Researcher: What is the target, and where is the site?

Modeller: It is a nucleotidyltransferase domain-containing protein from a Phycisphaerales bacterium. The site spans a loop around R58 and H59, helical Y61 and F62, the strand D77 to S80, and the stretch from S82 to F89. All structures and outcomes here are computed, with no experiment behind them.

Researcher: The target sequence is: MHPLIAEKLGQIQALCRRHAVARLWLIGSGAEGSSFDPSRSDVDFVVEFLPEAMSMPRHPYFDLLAEFERLLGRKVDLISESAIENRYFRRAVESTKVAVYAAA

The starting nanobody, our first baseline, is: QVQLVESGGGLVQAGGSLRLSCVVSGSVFNIHYMGWYRQAPGKQRELVAAIFIDGFPYYVDSVKGRFTISKDNAKKTVYLQMNSLKPEDTADYFCNLRGPRRGRGDVWGQGTQVTVSS

Predicted starting complex, target first:
């Protein structure tokens, strides 16, 4: 995990709690760390939401995405775990996947 | 090959209603959400509403309570019911199909014009 992301881990987890996240994983260069370029790299997450998300005023996806982009000062690719149907994409995700948050 | 075709736009007086339809044709895989965006003359395209695979919607604040997004999976169609229309809702409305990754598998329709007169 790249230090830029690691130093904000507590805030990332607080946003996850606020937005009914069940699990969050970091993937790609941010998870690997060595290939991450702080001046240009995007941050890639895979997210799964709790069933309780359906009790929120609106689907939390876009609000969470906006908060992550503000916090990290860069573009974020926020991928719903349920939307990963392609076997090759799923395999690529599983190979870099680092757990960041799990609800209690 | 996936195609989106919007319909239902037109001219309506303020306070009126319109229902937009977006018909999906072709083989569709890896859907994250479907959404409606709009673009007024001289402005950037903006999200209006989205519906996720589980059917749970998202609305921007400016349309919440007035617009309703829905889907009919059997007809492969997504709808935007627009009530209490205001002149500021005047725009080209575009249907969008979003894949799981940014910049991949995104499909856009040609758009349908909505004009709300005062």
């Amino acid at each position: 995990m790249h230090p830029l992301i690691a130093e904000k881990l507590g805030q990332i987890q607080a946003l996850c709690r606020r937005h009914a996240v069940a699990r969050l994983w970091l993937i790609g260069s941010g998870a690997e760390g060595s290939s991450f370029d702080p001046s240009r790299s995007d941050v890639d997450f895979v997210v799964e939401f709790l069933p309780e998300a359906m009790s929120m005023p609106r689907h939390p996806y876009f609000d969470l995405l906006a908060e992550f982009e503000r916090l990290l000062g860069r573009k974020v690719d926020l991928i719903s775990e349920s939307a990963i149907e392609n076997r090759y994409f799923r395999r690529a995700v599983e190979s870099t996947k680092v757990a960041v948050y799990a609800a209690a | 090959q996936v195609q989106l075709v919007e319909s239902g736009g037109g001219l309506v007086q303020a306070g009126g209603s319109l229902r937009l339809s977006c018909v999906v044709s072709g083989s569709v895989f890896n859907i994250h959400y479907m959404g409606w965006y709009r673009q007024a003359p001289g402005k950037q395209r903006e999200l209006v509403a989205a519906i996720f695979i589980d059917g749970f919607p998202y609305y921007v604040d400016s349309v919440k309570g007035r617009f309703t997004i829905s889907k009919d999976n059997a007809k492969k169609t997504v709808y935007l019911q627009m009530n209490s229309l205001k002149p500021e809702d005047t725009a080209d409305y575009f249907c969008n199909l979003r894949g799981p990754r940014r910049g991949r598998g995104d499909v856009w329709g040609q758009g349908t014009q909505v004009t709300v007169s005062s």

Numbering is sequential along each chain. The first trial mutates the binder's CDR2 with F52L and Y58D. F52 rests against target H59, Y61 and F62, and Y58 against target R58, H59 and F62. What happens?

Modeller: The pair is predicted to impair binding severely, and no reliable pose emerges. Removing both rings probably strips too much cover from target F62, though their effects cannot be separated.

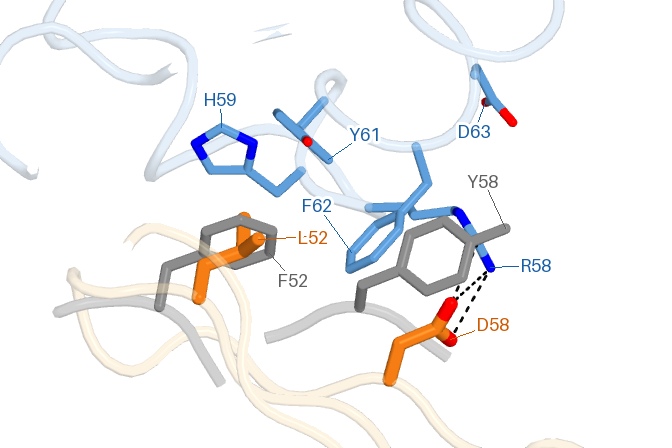
Binder Y58D and F52L near target R58, H59, Y61 and F62, with old side chains gray, new ones orange and target residues blue. Only one of the repeated predictions is pictured each time, with dashes for its possible hydrogen bonds; the discussion ignores those that don't recur across predictions.

Researcher: What about Y33H with Y58A? Both tyrosines touch target F62, and Y58 also meets target R58 and H59.

Modeller: This ranks far worse, again without a trustworthy pose. A more polar ring and a methyl group may be poor partners for the target's phenylalanine.

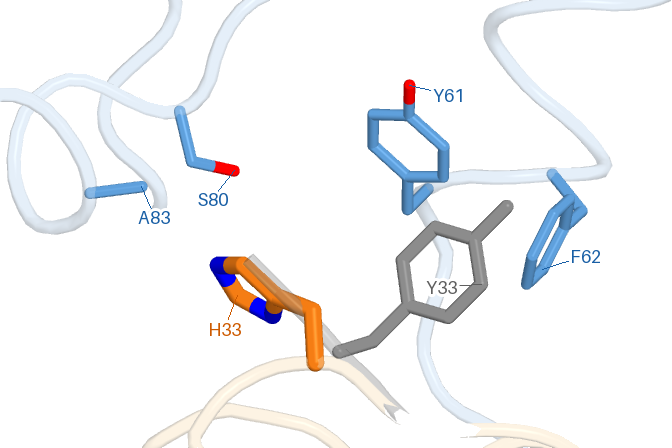
Binder Y33H, laid onto the earlier pose, near target Y61 and F62.

Researcher: Next are F52V, F56Y and P57L. F52 covers target H59, Y61 and F62; F56 touches target A53, M54, R58 and H59; and the binder's P57 backbone hydrogen-bonds to that of target H59.

Modeller: They are predicted to be strongly deleterious. The model cannot place the binder confidently, so the cause is unclear, but valine's short reach or the loss of proline's rigidity could contribute.

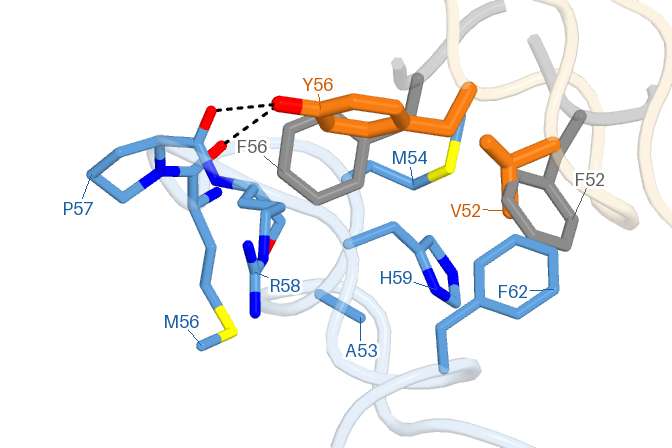
Binder F56Y and F52V near target M54, R58, H59 and F62.

Researcher: And F29Y, H32E and R102I? F29 grazes target E85. H32 contacts target Y61, S80 and A83, hydrogen-bonding to S80. R102 bonds through its backbone to target D77 but sits near positively charged target K75.

Modeller: The trio is predicted to improve binding and becomes the baseline. E32 hydrogen-bonds to both the side chain and backbone of target S80, while I102 makes no lasting contact and Y29 still only grazes. Better polar pairing and relief of charge repulsion are both plausible reasons.

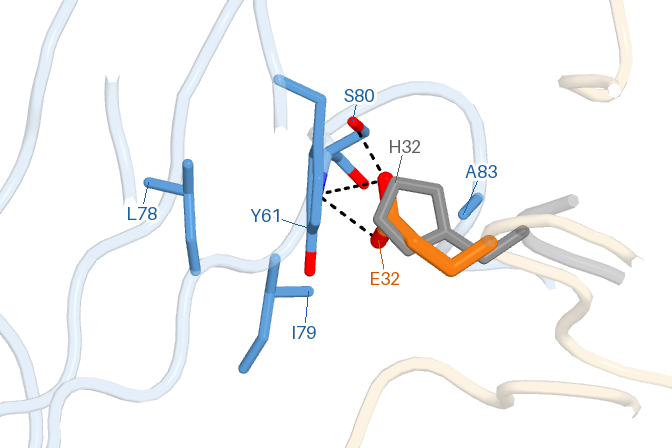
Binder H32E beside target Y61, I79, S80 and A83.

Researcher: How do E32W, P100K and I102N fare? E32 bonds to target S80, P100 lies against target I79, A83 and F89, and I102 has no regular partner.

Modeller: They come out far behind in the prediction. W32 still packs but loses the hydrogen bonds to target S80, and neither K100 nor N102 holds a contact. Added bulk apparently cannot replace those bonds and the proline's nonpolar packing.

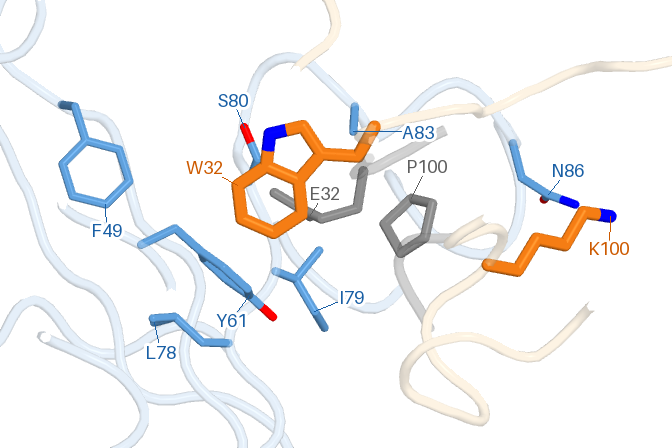
Binder E32W and P100K near target Y61, I79, S80 and A83.

Researcher: Now N30D with I102P. N30 touches target E85 and bonds to the backbone of target E85 and N86; I102 is unengaged.

Modeller: These are predicted to strengthen binding greatly, and both are carried forward. P102 settles onto target D77, I79 and F89. D30 keeps the bond to target N86 but brings its negative charge near target E85. Proline may hold CDR3 in a shape that packs well, although neither mutation is tested alone.

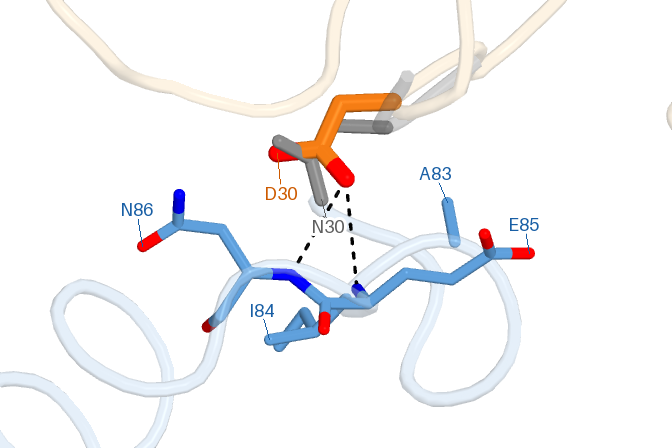
Binder N30D beside target E85 and N86.

Researcher: What do P57T and G103R do? The binder's P57 pairs backbones with target H59, and G103 has no stable contact.

Modeller: The design ranks far worse. Yet T57 keeps the backbone bond and R103 gains a salt bridge to target D42, so the contacts do not explain it. Proline and glycine both influence loop shape, which may matter here.

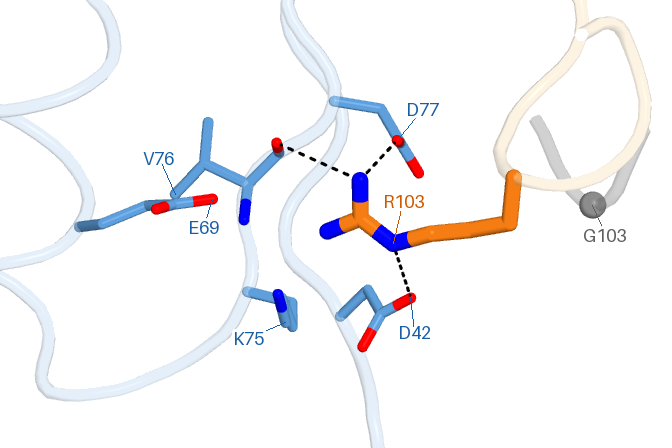
Binder G103R near target D42, K75 and D77.

Researcher: Consider F52L with I53S. F52 packs against target H59, Y61 and F62, while I53 just brushes target S82 and E85.

Modeller: This is predicted to be neutral, so the baseline stays. L52 keeps the same partners, and S53 hydrogen-bonds to target S82 and touches target A83. Position 52 seems not to require a ring, at least alongside serine, which casts suspicion on Y58D in the first trial.

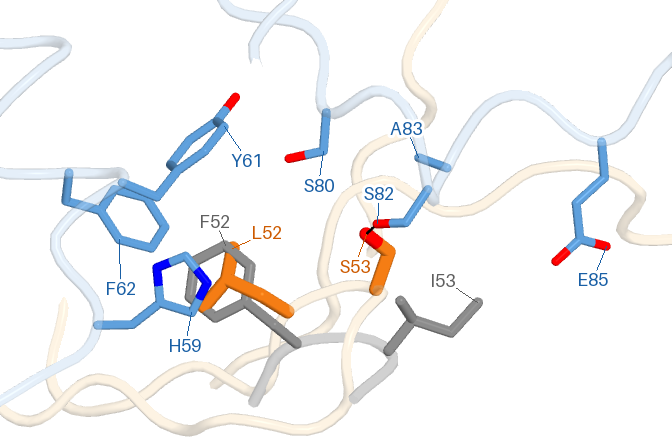
Binder F52L and I53S near target H59, Y61, F62 and S82.

Researcher: What about E32Q and P100A? E32 bonds to target S80 and packs against target Y61 and I79; P100 contacts target A83 and F89.

Modeller: Together they are predicted to weaken binding. Q32 adds hydrogen bonds to target Y61 and the L78 backbone, while A100 retains only target F89. Lost packing or lost charge could be responsible; extra hydrogen bonds do not guarantee a gain.

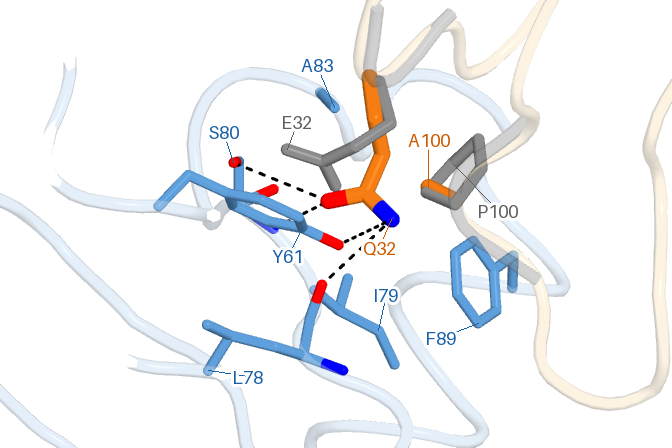
Binder E32Q and P100A near target Y61, S80, A83 and F89.

Researcher: Then Y29F, I53S and P57T? Y29 grazes target E85, I53 grazes target S82 and E85, and the binder's P57 bonds to the target H59 backbone.

Modeller: That combination ranks far worse and has no dependable pose. Every design so far that replaces the binder's P57 falls far behind, suggesting its constrained backbone matters, though other mutations always accompany the change.

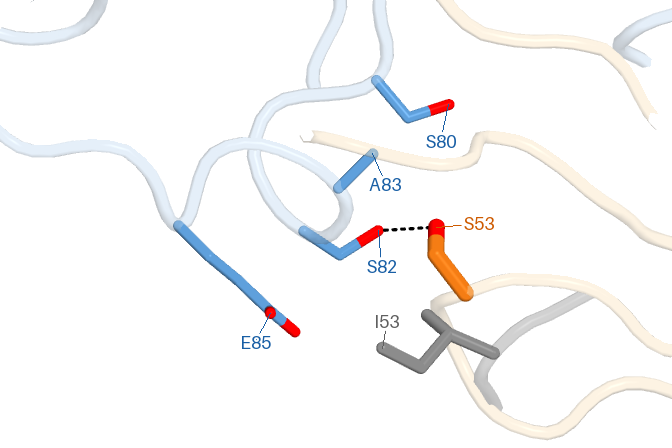
Binder I53S near target S82, A83 and E85.

Researcher: How about I53S, F56G and P100A? I53 hardly reaches target S82 and E85, F56 lies on target M54, R58 and H59, and P100 on target A83 and F89.

Modeller: These come out ahead in the prediction and form the new baseline. S53 hydrogen-bonds to target S82 and the A83 backbone, while G56 and A100 make only glancing contact. Binder D54 now meets target M54 and bonds to target H59. Binder Y59 pairs backbones with target P57, though it and binder D61 lose their bonds to target R58. Glycine may let CDR2 settle differently, but the credit belongs to the combination.

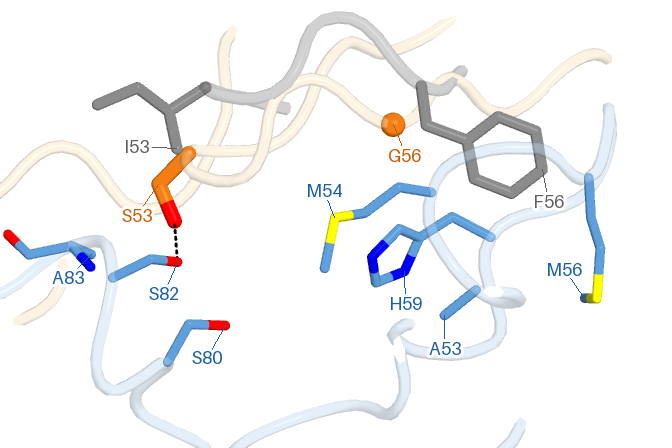
Binder F56G and I53S near target M54, H59, S82 and A83.

Researcher: Next come D30Y, E32Q and A100F. D30 bonds to the backbone of target E85 and N86, E32 bonds to target S80, and A100 skims target I79, A83 and F89.

Modeller: They are predicted to be deleterious. Y30 packs against target N86 and F89 without the backbone bonds, and Q32 keeps glutamate's contacts. F100 touches target I79 while binder P102 loses it, so the ring may displace useful packing.

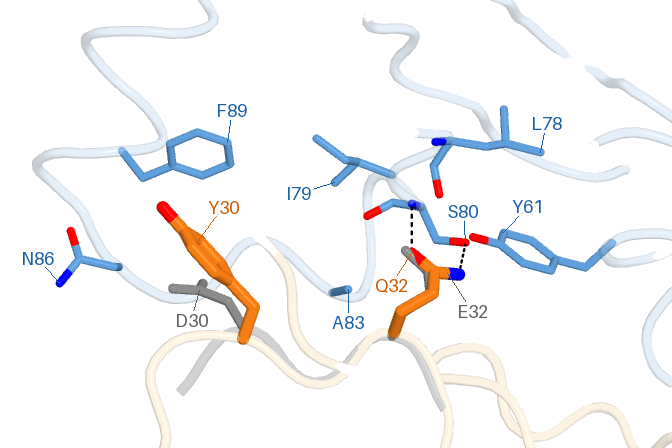
Binder E32Q and D30Y near target S80, N86 and F89.

Researcher: And S53A, G56A and Y58F? S53 bonds to target S82 and A83, G56 skims target M54 and H59, and Y58 bonds to target R58 while packing on it, H59 and F62.

Modeller: The prediction puts this behind the baseline. Both hydroxyls go, along with their hydrogen bonds. A56 touches target M54, but binder D54 and P57 lose their bonds to target H59. Slight added packing probably cannot repay those polar losses.

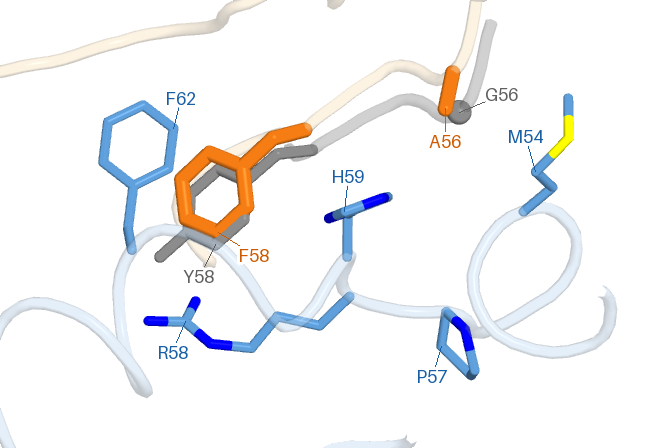
Binder Y58F and G56A near target M54, R58, H59 and F62.

Researcher: What of D30S with F52Y? D30 holds the backbone of target E85 and N86, and F52 sits against target H59, Y61 and F62.

Modeller: This is predicted to weaken binding sharply. S30 only packs against target I84, binder Y29 takes over the backbone bonding, and binder E32 loses its grip on target Y61 and the S80 side chain. Y52 additionally reaches target F49. CDR1 appears to shift, which either mutation might cause.

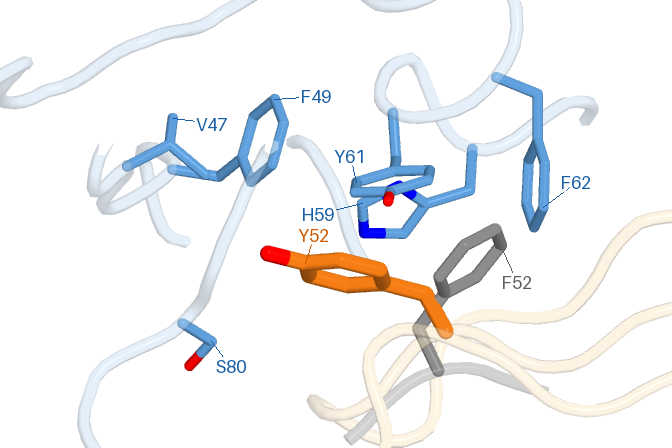
Binder F52Y near target F49, H59, Y61 and F62.

Researcher: Suppose we take F52K and D54M. F52 has those same partners, and D54 touches target M54 and bonds to target H59.

Modeller: The pair ranks worse. K52 keeps the packing and bonds to target S80, but the new methionine cannot replace the bond to target H59, and binder S53 loses its hydrogen bonds. Placing a charge among aromatic rings may also be costly.

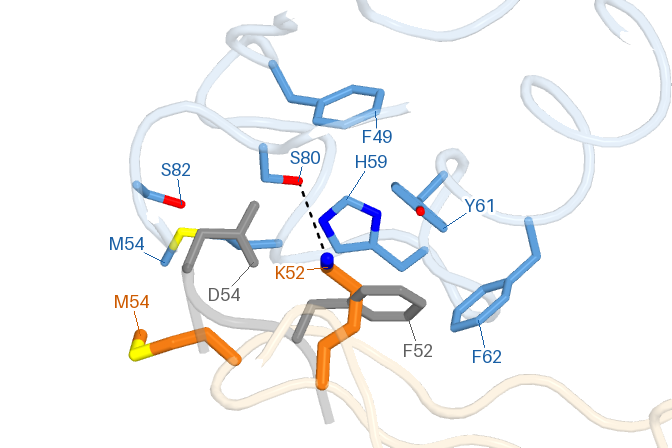
Binder F52K and D54M near target M54, H59, F62 and S80.

Researcher: What happens with Y29V, Y58T and A100V? Y29 brushes target E85, Y58 bonds to target R58 and covers H59 and F62, and A100 lightly touches target I79, A83 and F89.

Modeller: They are predicted to impair binding substantially. Both valines pack more closely, and T58 keeps its neighbors but loses the bond to target R58. Binder S53 also loses its bond to target A83. Threonine probably lacks tyrosine's reach and broad face, consistent with the other replacements at 58.

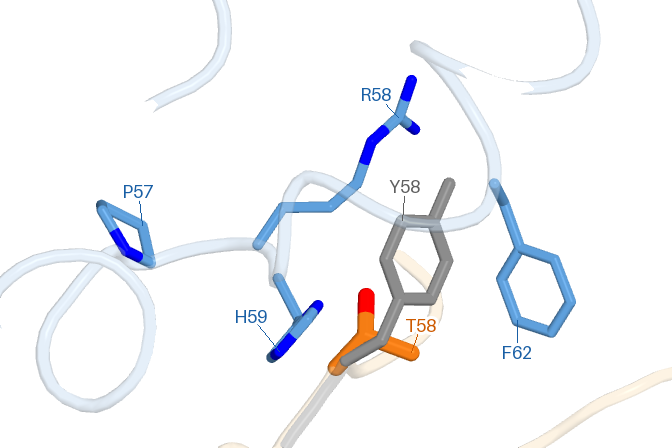
Binder Y58T near target R58, H59 and F62.

Researcher: And I31L, F52M and G103R? I31 barely meets target A83, F52 packs on target H59, Y61 and F62, and G103 grazes target D77.

Modeller: Predicted binding is essentially unchanged, and the baseline stays. M52 keeps the same partners, while L31 and R103 remain marginal. Flexible nonpolar methionine seems an adequate substitute. G103R is tolerated here, pointing tentatively to P57T in their earlier pairing.

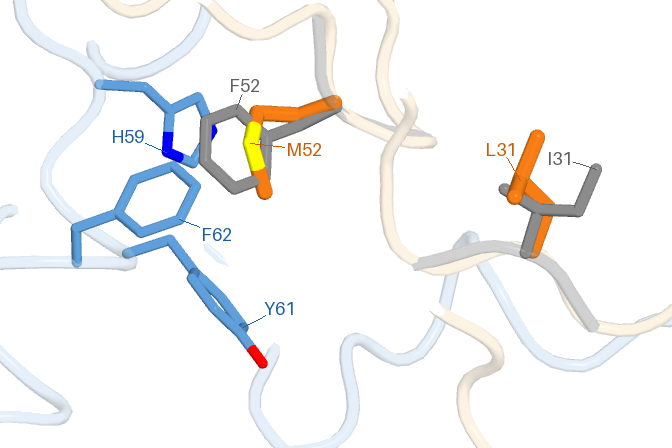
Binder F52M and I31L near target H59, Y61 and F62.

Researcher: How do I31K, F52H and S53D compare? I31 grazes target A83, F52 covers target H59, Y61 and F62, and S53 bonds to target S82 and A83.

Modeller: They rank far worse, with no credible pose to inspect. New charges and a polar ring may be hard to accommodate against this partly hydrophobic surface.

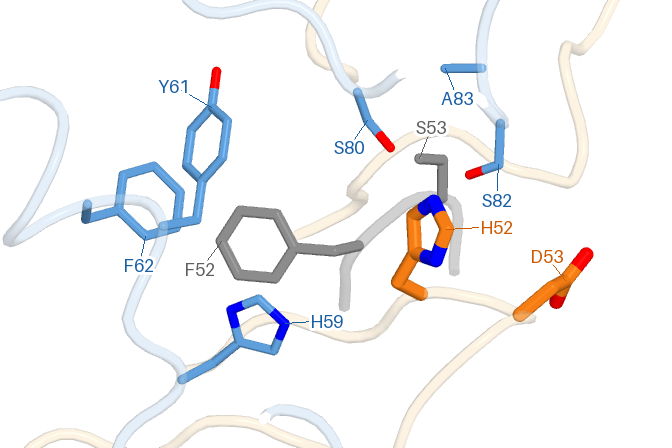
Binder F52H and S53D near target Y61, F62, S82 and A83.

Researcher: Which design is best overall?

Modeller: The one carrying F29Y, N30D, H32E, I53S, F56G, P100A and R102P. It ranks far better than the start, with a confidently predicted interface.

Its sequence is: QVQLVESGGGLVQAGGSLRLSCVVSGSVYDIEYMGWYRQAPGKQRELVAAIFSDGGPYYVDSVKGRFTISKDNAKKTVYLQMNSLKPEDTADYFCNLRGARPGRGDVWGQGTQVTVSS

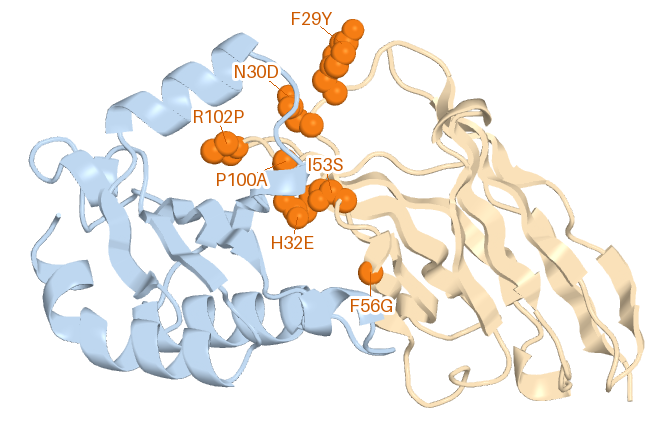
The final complex, with the target pale blue, the binder pale orange and side chains that differ from the start as orange spheres.

Researcher: So what does this target want from a binder?

Modeller: The predictions favor nonpolar cover over target Y61 and F62, supplied by binder Y33, L47, A50, F52 and Y58. Position 52 appears to accept leucine or methionine, while 58 does best as tyrosine, which also bonds to target R58.

Around that core they favor well-placed hydrogen bonds: binder D30 to the target E85 and N86 backbone, E32 to target S80, S53 to target S82 and A83, and D54 to target H59. They also favor glycine at binder 56, proline at 57, a compact residue at 100, and proline at 102 against target I79 and F89.

They disfavor replacing binder P57 or Y58, putting polar groups at 52, and trading those hydrogen bonds for bulk. Since the mutations always come in groups, each single-position preference remains an inference.